Designing a nanobody against a FAM69 kinase-domain protein

The target is a FAM69 protein-kinase domain-containing protein from amniotes, and the sequence used may represent a single domain. Its binding site combines helical surfaces, a loop bearing acidic and aromatic side chains, and a hydrophobic patch on neighboring strands.

Target sequence: MVAVNYVGEELWSYFNAPWEKRVDLAWQLMEIAEQLTNNDFEFALYLLDVSFDNFAVGPRDGKVIIVDAENVLVADKRLIRQNKPENWDVWYESKFDDCDKEACLSFSKEILCARVTVDHNYYAVCQNLLSRRATWRGTSGGLLHDPPSEIAKDGRLEALLDECANPKKRYGRFQAAKELREYLAQLSNNVR

Starting nanobody: QVQLVESGGGLAQAGGSLRLSCAASGRDFSILNSAWFRQPPGKEREFVAAGIWIVDFTYYADSVKGRFTISRDNAKNTVYLQMNSLKPEDTAVYYCAAKLRDTRNPFDSELYWGQGTQVTVSS

Co-folded model of the target and the binder:
Amino acid sequence: MVAVNYVGEELWSYFNAPWEKRVDLAWQLMEIAEQLTNNDFEFALYLLDVSFDNFAVGPRDGKVIIVDAENVLVADKRLIRQNKPENWDVWYESKFDDCDKEACLSFSKEILCARVTVDHNYYAVCQNLLSRRATWRGTSGGLLHDPPSEIAKDGRLEALLDECANPKKRYGRFQAAKELREYLAQLSNNVR
Amino acid sequence: QVQLVESGGGLAQAGGSLRLSCAASGRDFSILNSAWFRQPPGKEREFVAAGIWIVDFTYYADSVKGRFTISRDNAKNTVYLQMNSLKPEDTAVYYCAAKLRDTRNPFDSELYWGQGTQVTVSS
Repeated sequence: MVAVNYVGEELWSYFNAPWEKRVDLAWQLMEIAEQLTNNDFEFALYLLDVSFDNFAVGPRDGKVIIVDAENVLVADKRLIRQNKPENWDVWYESKFDDCDKEACLSFSKEILCARVTVDHNYYAVCQNLLSRRATWRGTSGGLLHDPPSEIAKDGRLEALLDECANPKKRYGRFQAAKELREYLAQLSNNVR
Repeated sequence: QVQLVESGGGLAQAGGSLRLSCAASGRDFSILNSAWFRQPPGKEREFVAAGIWIVDFTYYADSVKGRFTISRDNAKNTVYLQMNSLKPEDTAVYYCAAKLRDTRNPFDSELYWGQGTQVTVSS
């Protein structure tokens, strides 16, 4: 594990960075969630502790990195398919949780290791870092707070963030996370 | 057309070392995730090691943990498998797999497989 004191500033220090920077960081966080969940190998990696102090930004390359990877749960998908525990092939939808503690997450390690298709990482990132429900050091709101009026006026960003954090459609977080990643990439590249 | 090309295989003595390389063709891609698999004679392909590079996380099969190391060189678009303390049981065709992302379109990513390289460990 690389020493944290030489890898960059913690993610929280960018909470009020310029919009374009915050969009880039949010996109990277959604990419981390995607690559940990769907790496095309026979395992998934789930983040058990997601908060602004568990990520840093590299000073030279602006890359988001995980500060403490020891809180990563490895789920063996080959073993899941082999043993077929109850509901192993039913998609797992994490519940939005109104926990009093900052950056808390609602999950079961047993269920994370028992189902092949799980939305946990998208839930964790969207709820604790990106959505308006994120809370850290007494401040409410996520990294994508106060978007420019051009972005805010059609409501698309807000709708994607809300669905990713607390879906209204059954299994809606999977599609919302995908669309949010695509949207953030477009905003980050100034597509238009 | 994108290709993964393995190299560095060959004959080794038990207790020896080999370093496998897996190079991605083209400069328009970055390596998101990579893995090594192997197929021993007469057996099914089995997992050896993986790297999830966005978070610098590595994961190993129990049979190789502590002896093998997966790594990546971004500048060369190359993945490595350092194989130490080789055993005859490590004899297999080794395959590289990598998820490559098109640098011009960040949502165009696909999993590619190499053609394999033979590793033979004699006693």

Residues are numbered sequentially along each chain, without an antibody numbering scheme. All structures and effects on binding described here are computed predictions, not measurements. Each round makes replacements in the template, the highest-ranking design so far, and is judged against it.

Round 1 makes the replacement L111W in the binder's CDR3, and the design ranks far lower. Leucine rests against target loop residues D40 and F41. With tryptophan the binder cannot be placed reliably, so crowding by the larger ring is only a plausible explanation.

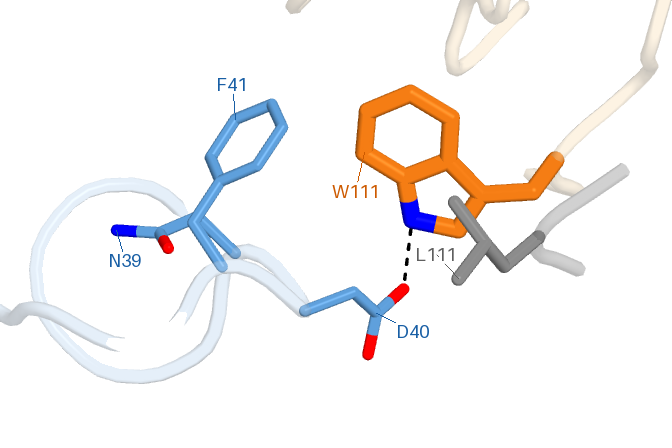
L111W near target N39, D40 and F41, with the old side chain gray, the new one orange and target residues blue. These views use one predicted model apiece and draw its polar contacts as dashes; the description keeps to bonds found in a majority of the models.

In round 2, F57M in CDR2 ranks about level with the template and is not kept. Methionine preserves contact with target L45 and exchanges V74 for A69 and V72, while binder I52 and V55 lose some packing. This patch appears to accept hydrophobic side chains of different shapes.

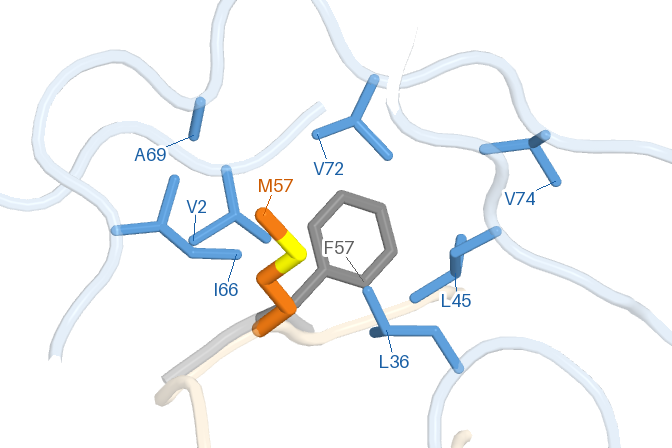
F57M among target residues including L45, A69, V72 and V74.

Round 3 combines L32R in CDR1 with V55L in CDR2, and the pair ranks far lower. In the template, L32 lies against target Q35, and V55 against target L36 and I66. No dependable complex emerges for the variant, so the added charge and the altered shape both remain suspects.

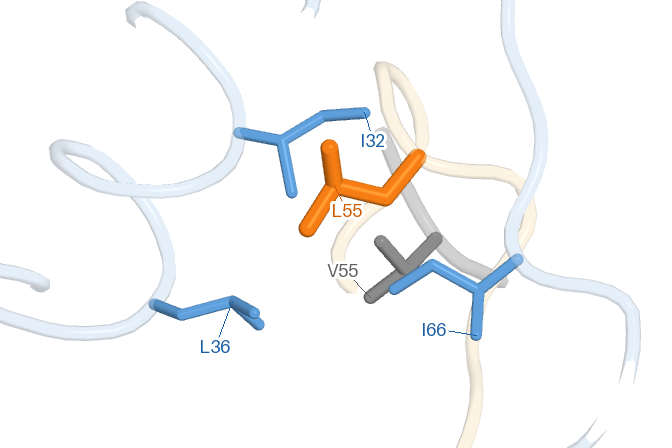
V55L beside target I32, L36 and I66.

Round 4 introduces P106R and F107I in CDR3, and the design ranks higher. Proline only grazes target W27, A185 and N189. Arginine packs against them, forms a salt bridge with D24 and hydrogen-bonds to S188. Isoleucine makes lighter contact than F107 did with target E182 and A185, and binder K99 loses its bond to the target N38 backbone. The arginine's reach and charge plausibly outweigh these losses, although neither replacement is tested alone. Both enter the template.

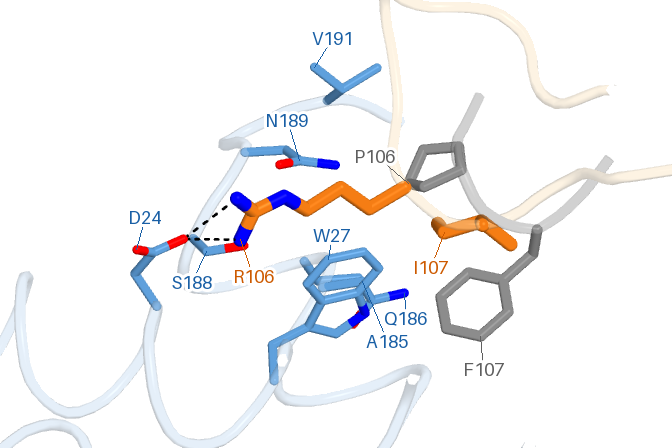
P106R and F107I with target residues including D24, W27, A185 and S188.

F57Y in CDR2, tried in round 5, leaves the ranking essentially unchanged. Either ring covers target L45 and V74, and the hydroxyl gains no evident partner. The template keeps F57.

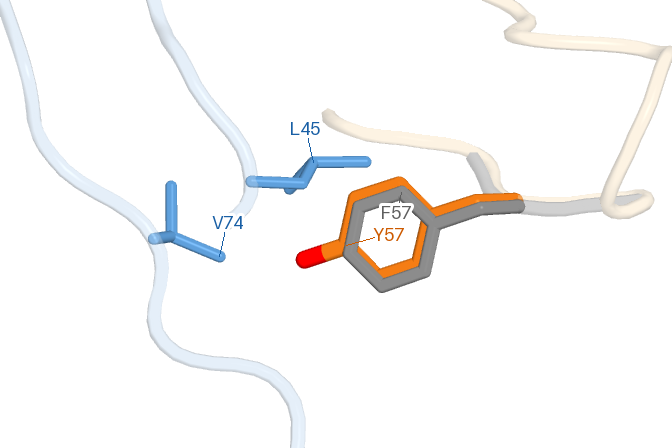
F57Y beside target L45 and V74.

Round 6 pairs I54L with V55R in CDR2 and ranks far lower. The original residues sit against target E31, I32, Q35, L36 and I66, whereas the variant has no trustworthy placement. Burying a charge near L36 and I66 would be costly, but the change at binder position 54 may also contribute.

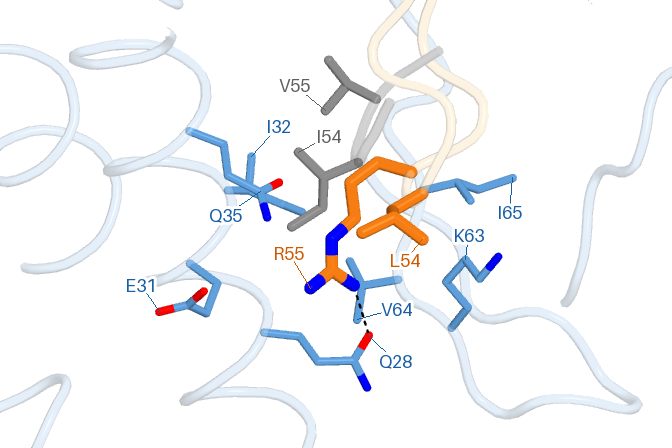
I54L and V55R near target residues including E31, I32, Q35 and K63.

In round 7, L111I in CDR3 ranks about the same and is not adopted. Isoleucine, equal to leucine in size, maintains the packing on target D40 and F41. Binder K99 regains its bond to the target N38 backbone without apparent benefit.

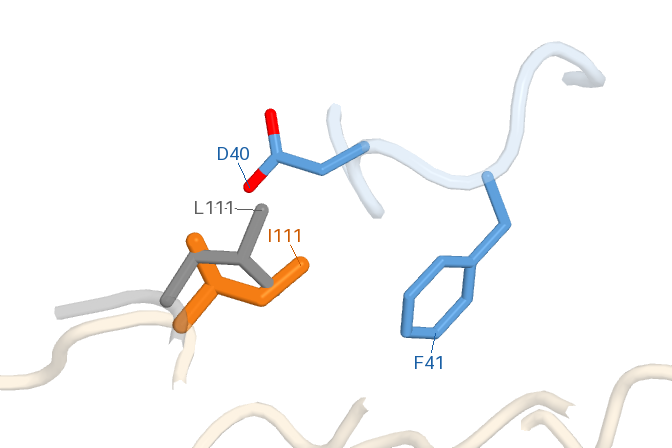
L111I beside target D40 and F41.

Round 8 brings V55I in CDR2 together with S109Y in CDR3, and the result ranks higher. Isoleucine retains valine's branching and its contacts with target L36 and I66, perhaps filling the space more fully. Tyrosine hydrogen-bonds to target Q35, where serine had no stable partner. Binder K99 also gains bonds to target Q35 and the N38 backbone, although binder L32 loses its packing and R106 approaches the like-charged target R192. The contributions cannot be separated, and both replacements carry forward.

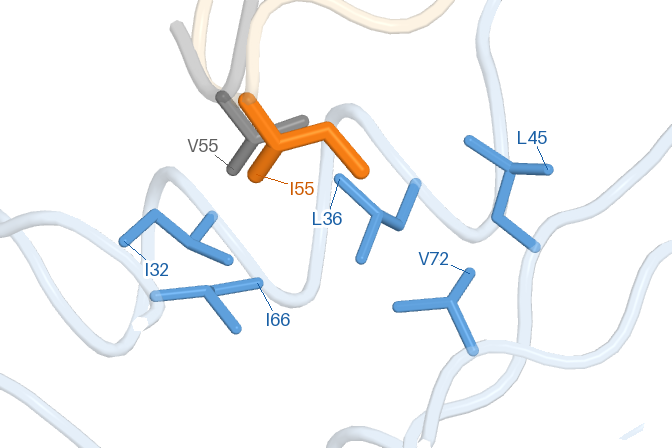
V55I among target I32, L36, L45, I66 and V72.

With A35L in CDR1, round 9 ranks far lower. Leucine still touches target F41, and binder I52 now does too, but framework residue F37 loses contact with that ring and Y109 loses its bond to target Q35. A small residue here seems to leave the room that F41 needs.

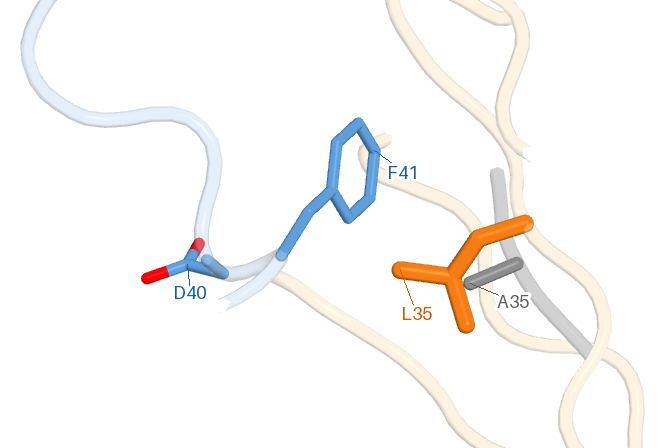
A35L beside target D40 and F41.

Round 10 tests N33F in CDR1 with Y109Q in CDR3, and the design ranks far below the template. N33 hydrogen-bonds to target Q35 and the N39 backbone, while phenylalanine offers only packing, against Q35, L36 and F41. Glutamine fails to keep the tyrosine's bond to Q35, and the binder shifts on the target. Lost polar anchoring at either position could account for the drop.

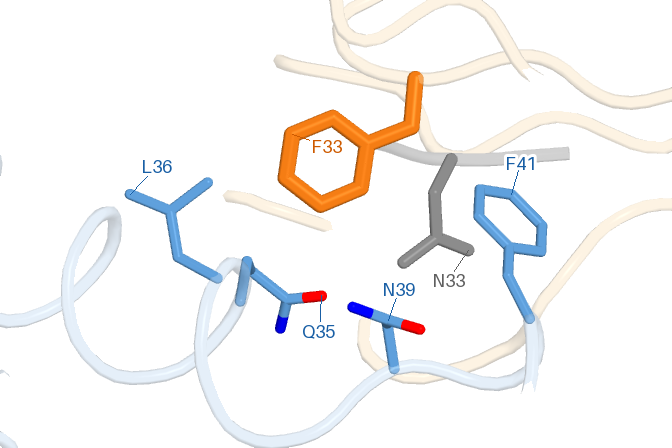
N33F with target Q35, L36, N39 and F41.

In round 11, S34A in CDR1 and R104G in CDR3 together rank lower. Serine and alanine both merely brush target F41, and glycine gives up the arginine's faint contact with target N189. Among other rearrangements, binder R106 loses its bond to target S188 and R101 its packing on target W27, suggesting an indirect effect.

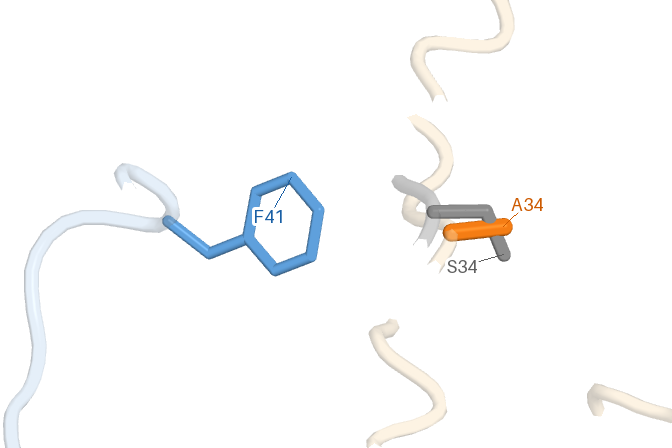
S34A beside target F41.

Round 12 takes R104G alone, which ranks higher and joins the template. Losing a marginal contact with target N189 does not explain the gain, though glycine may let CDR3 bend more easily. The comparison does identify S34A as the harmful replacement in the preceding pair.

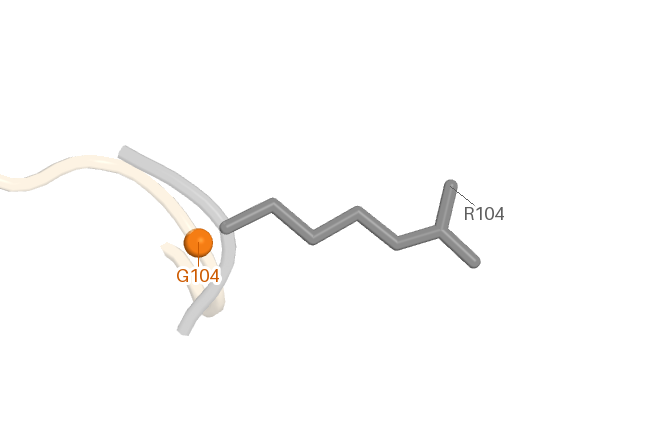
R104G, with no target residue near enough to be drawn.

For round 13, L32P in CDR1 accompanies F57Y in CDR2, and the variant ranks far lower. Proline packs against target Q35, which leucine now only skims, and tyrosine keeps the contacts with target L45 and V74. Binder R106 loses a backbone hydrogen bond with target R181. Because F57Y was neutral on an earlier template, the likelier cause is proline constraining CDR1.

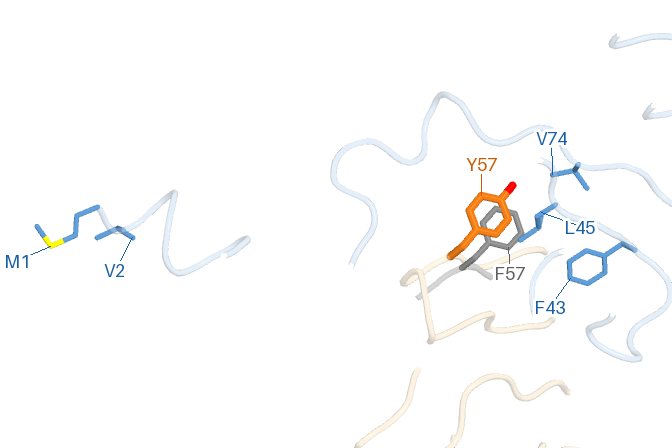
F57Y near target residues including F43, L45 and V74.

Round 14 combines S34A in CDR1 with T103V in CDR3 and ranks far lower. Neither residue at 103 engages the target steadily, and position 34 stays at the fringe of target F41. Nevertheless, binder Y59, K99 and R106 lose hydrogen bonds with target D76, Q35 and W27, respectively. S34 may support the binder's loop structure, although T103V could share responsibility.

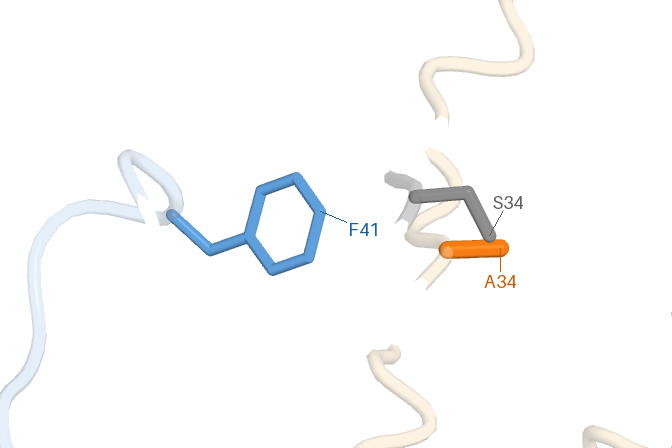
S34A next to target F41.

F57S in CDR2 and R106L in CDR3 make up round 15, which ranks lower. Serine abandons the packing on target L45 and V74. Leucine still lies against target W27 and A185 but lacks the arginine's bonds to D24, R181 and S188. Either loss could weaken predicted binding.

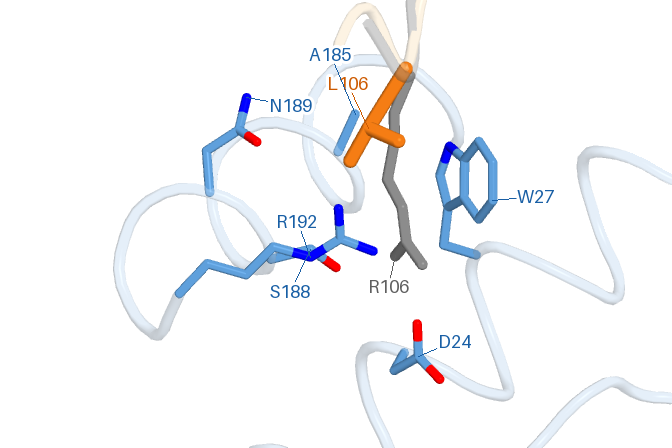
R106L with target residues including D24, W27, A185 and S188.

Round 16 makes I54V in CDR2, with no appreciable change in rank. Valine keeps target I32 and trades E31 for Q35, so this helical surface seems to tolerate a slightly shorter side chain. I54 stays in the template.

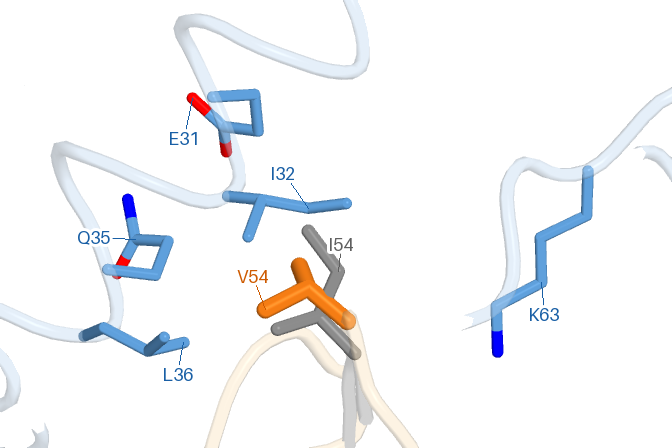
I54V near target residues including E31, I32 and Q35.

In round 17, the CDR3 replacements K99Y and L111Y give a lower-ranking design. Y99 packs on target N39 and F41 and hydrogen-bonds to D40, but forfeits the lysine's salt bridge with D40 and its bonds to Q35 and N38. Y111 retains target F41 and loses D40. Both the missing charge and the added bulk may matter.

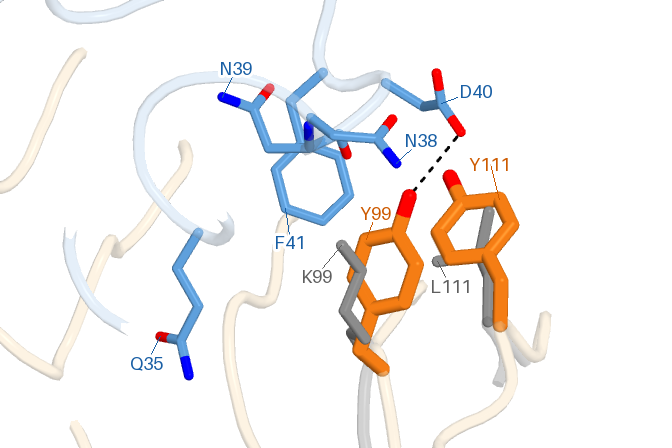
K99Y and L111Y with target Q35, N38, N39, D40 and F41.

The best design is therefore the template from round 12, carrying V55I, R104G, P106R, F107I and S109Y. It ranks far higher than the starting nanobody, and its interface is predicted with confidence.

Final nanobody: QVQLVESGGGLAQAGGSLRLSCAASGRDFSILNSAWFRQPPGKEREFVAAGIWIIDFTYYADSVKGRFTISRDNAKNTVYLQMNSLKPEDTAVYYCAAKLRDTGNRIDYELYWGQGTQVTVSS

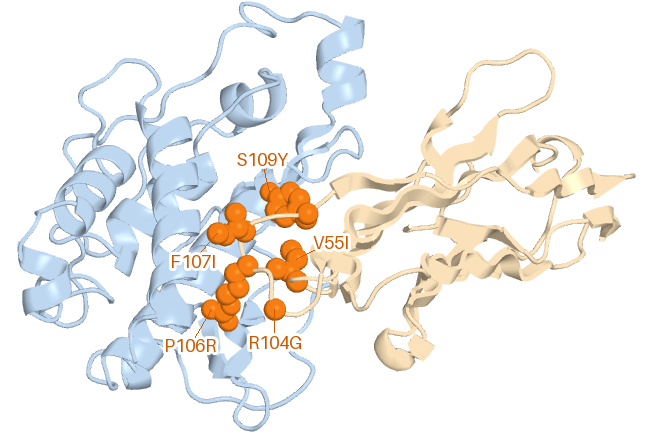
The final complex, with the target pale blue, the binder pale orange and side chains that differ from the start as orange spheres.

Against this target, the predictions favor a closely fitted hydrophobic center. Binder A35, F37, F47, A50, I52 and Y59 accommodate target F41 and F43, helped by leucine or isoleucine at 111. CDR2 covers the adjoining helix and strands with isoleucine or valine at 54, isoleucine at 55, and a large, mostly nonpolar residue at 57.

Around that center, they favor matched polar groups: N33 for target Q35, K99 for target D40, R101 for target E31, and R106, accompanied by I107, for target D24. Y109 adds a hydrogen bond, to target E34 in the final model. Serine at 34 and glycine at 104 are preferred despite little or no direct contact.

The predictions disfavor extra bulk beside target F41, particularly leucine at binder position 35 or tryptophan at 111, and they disfavor alanine at 34. With less certainty, since the evidence comes from paired replacements, they also argue against proline at 32, a charge at 55, and removing the polar anchors at 33, 99, 106 and 109.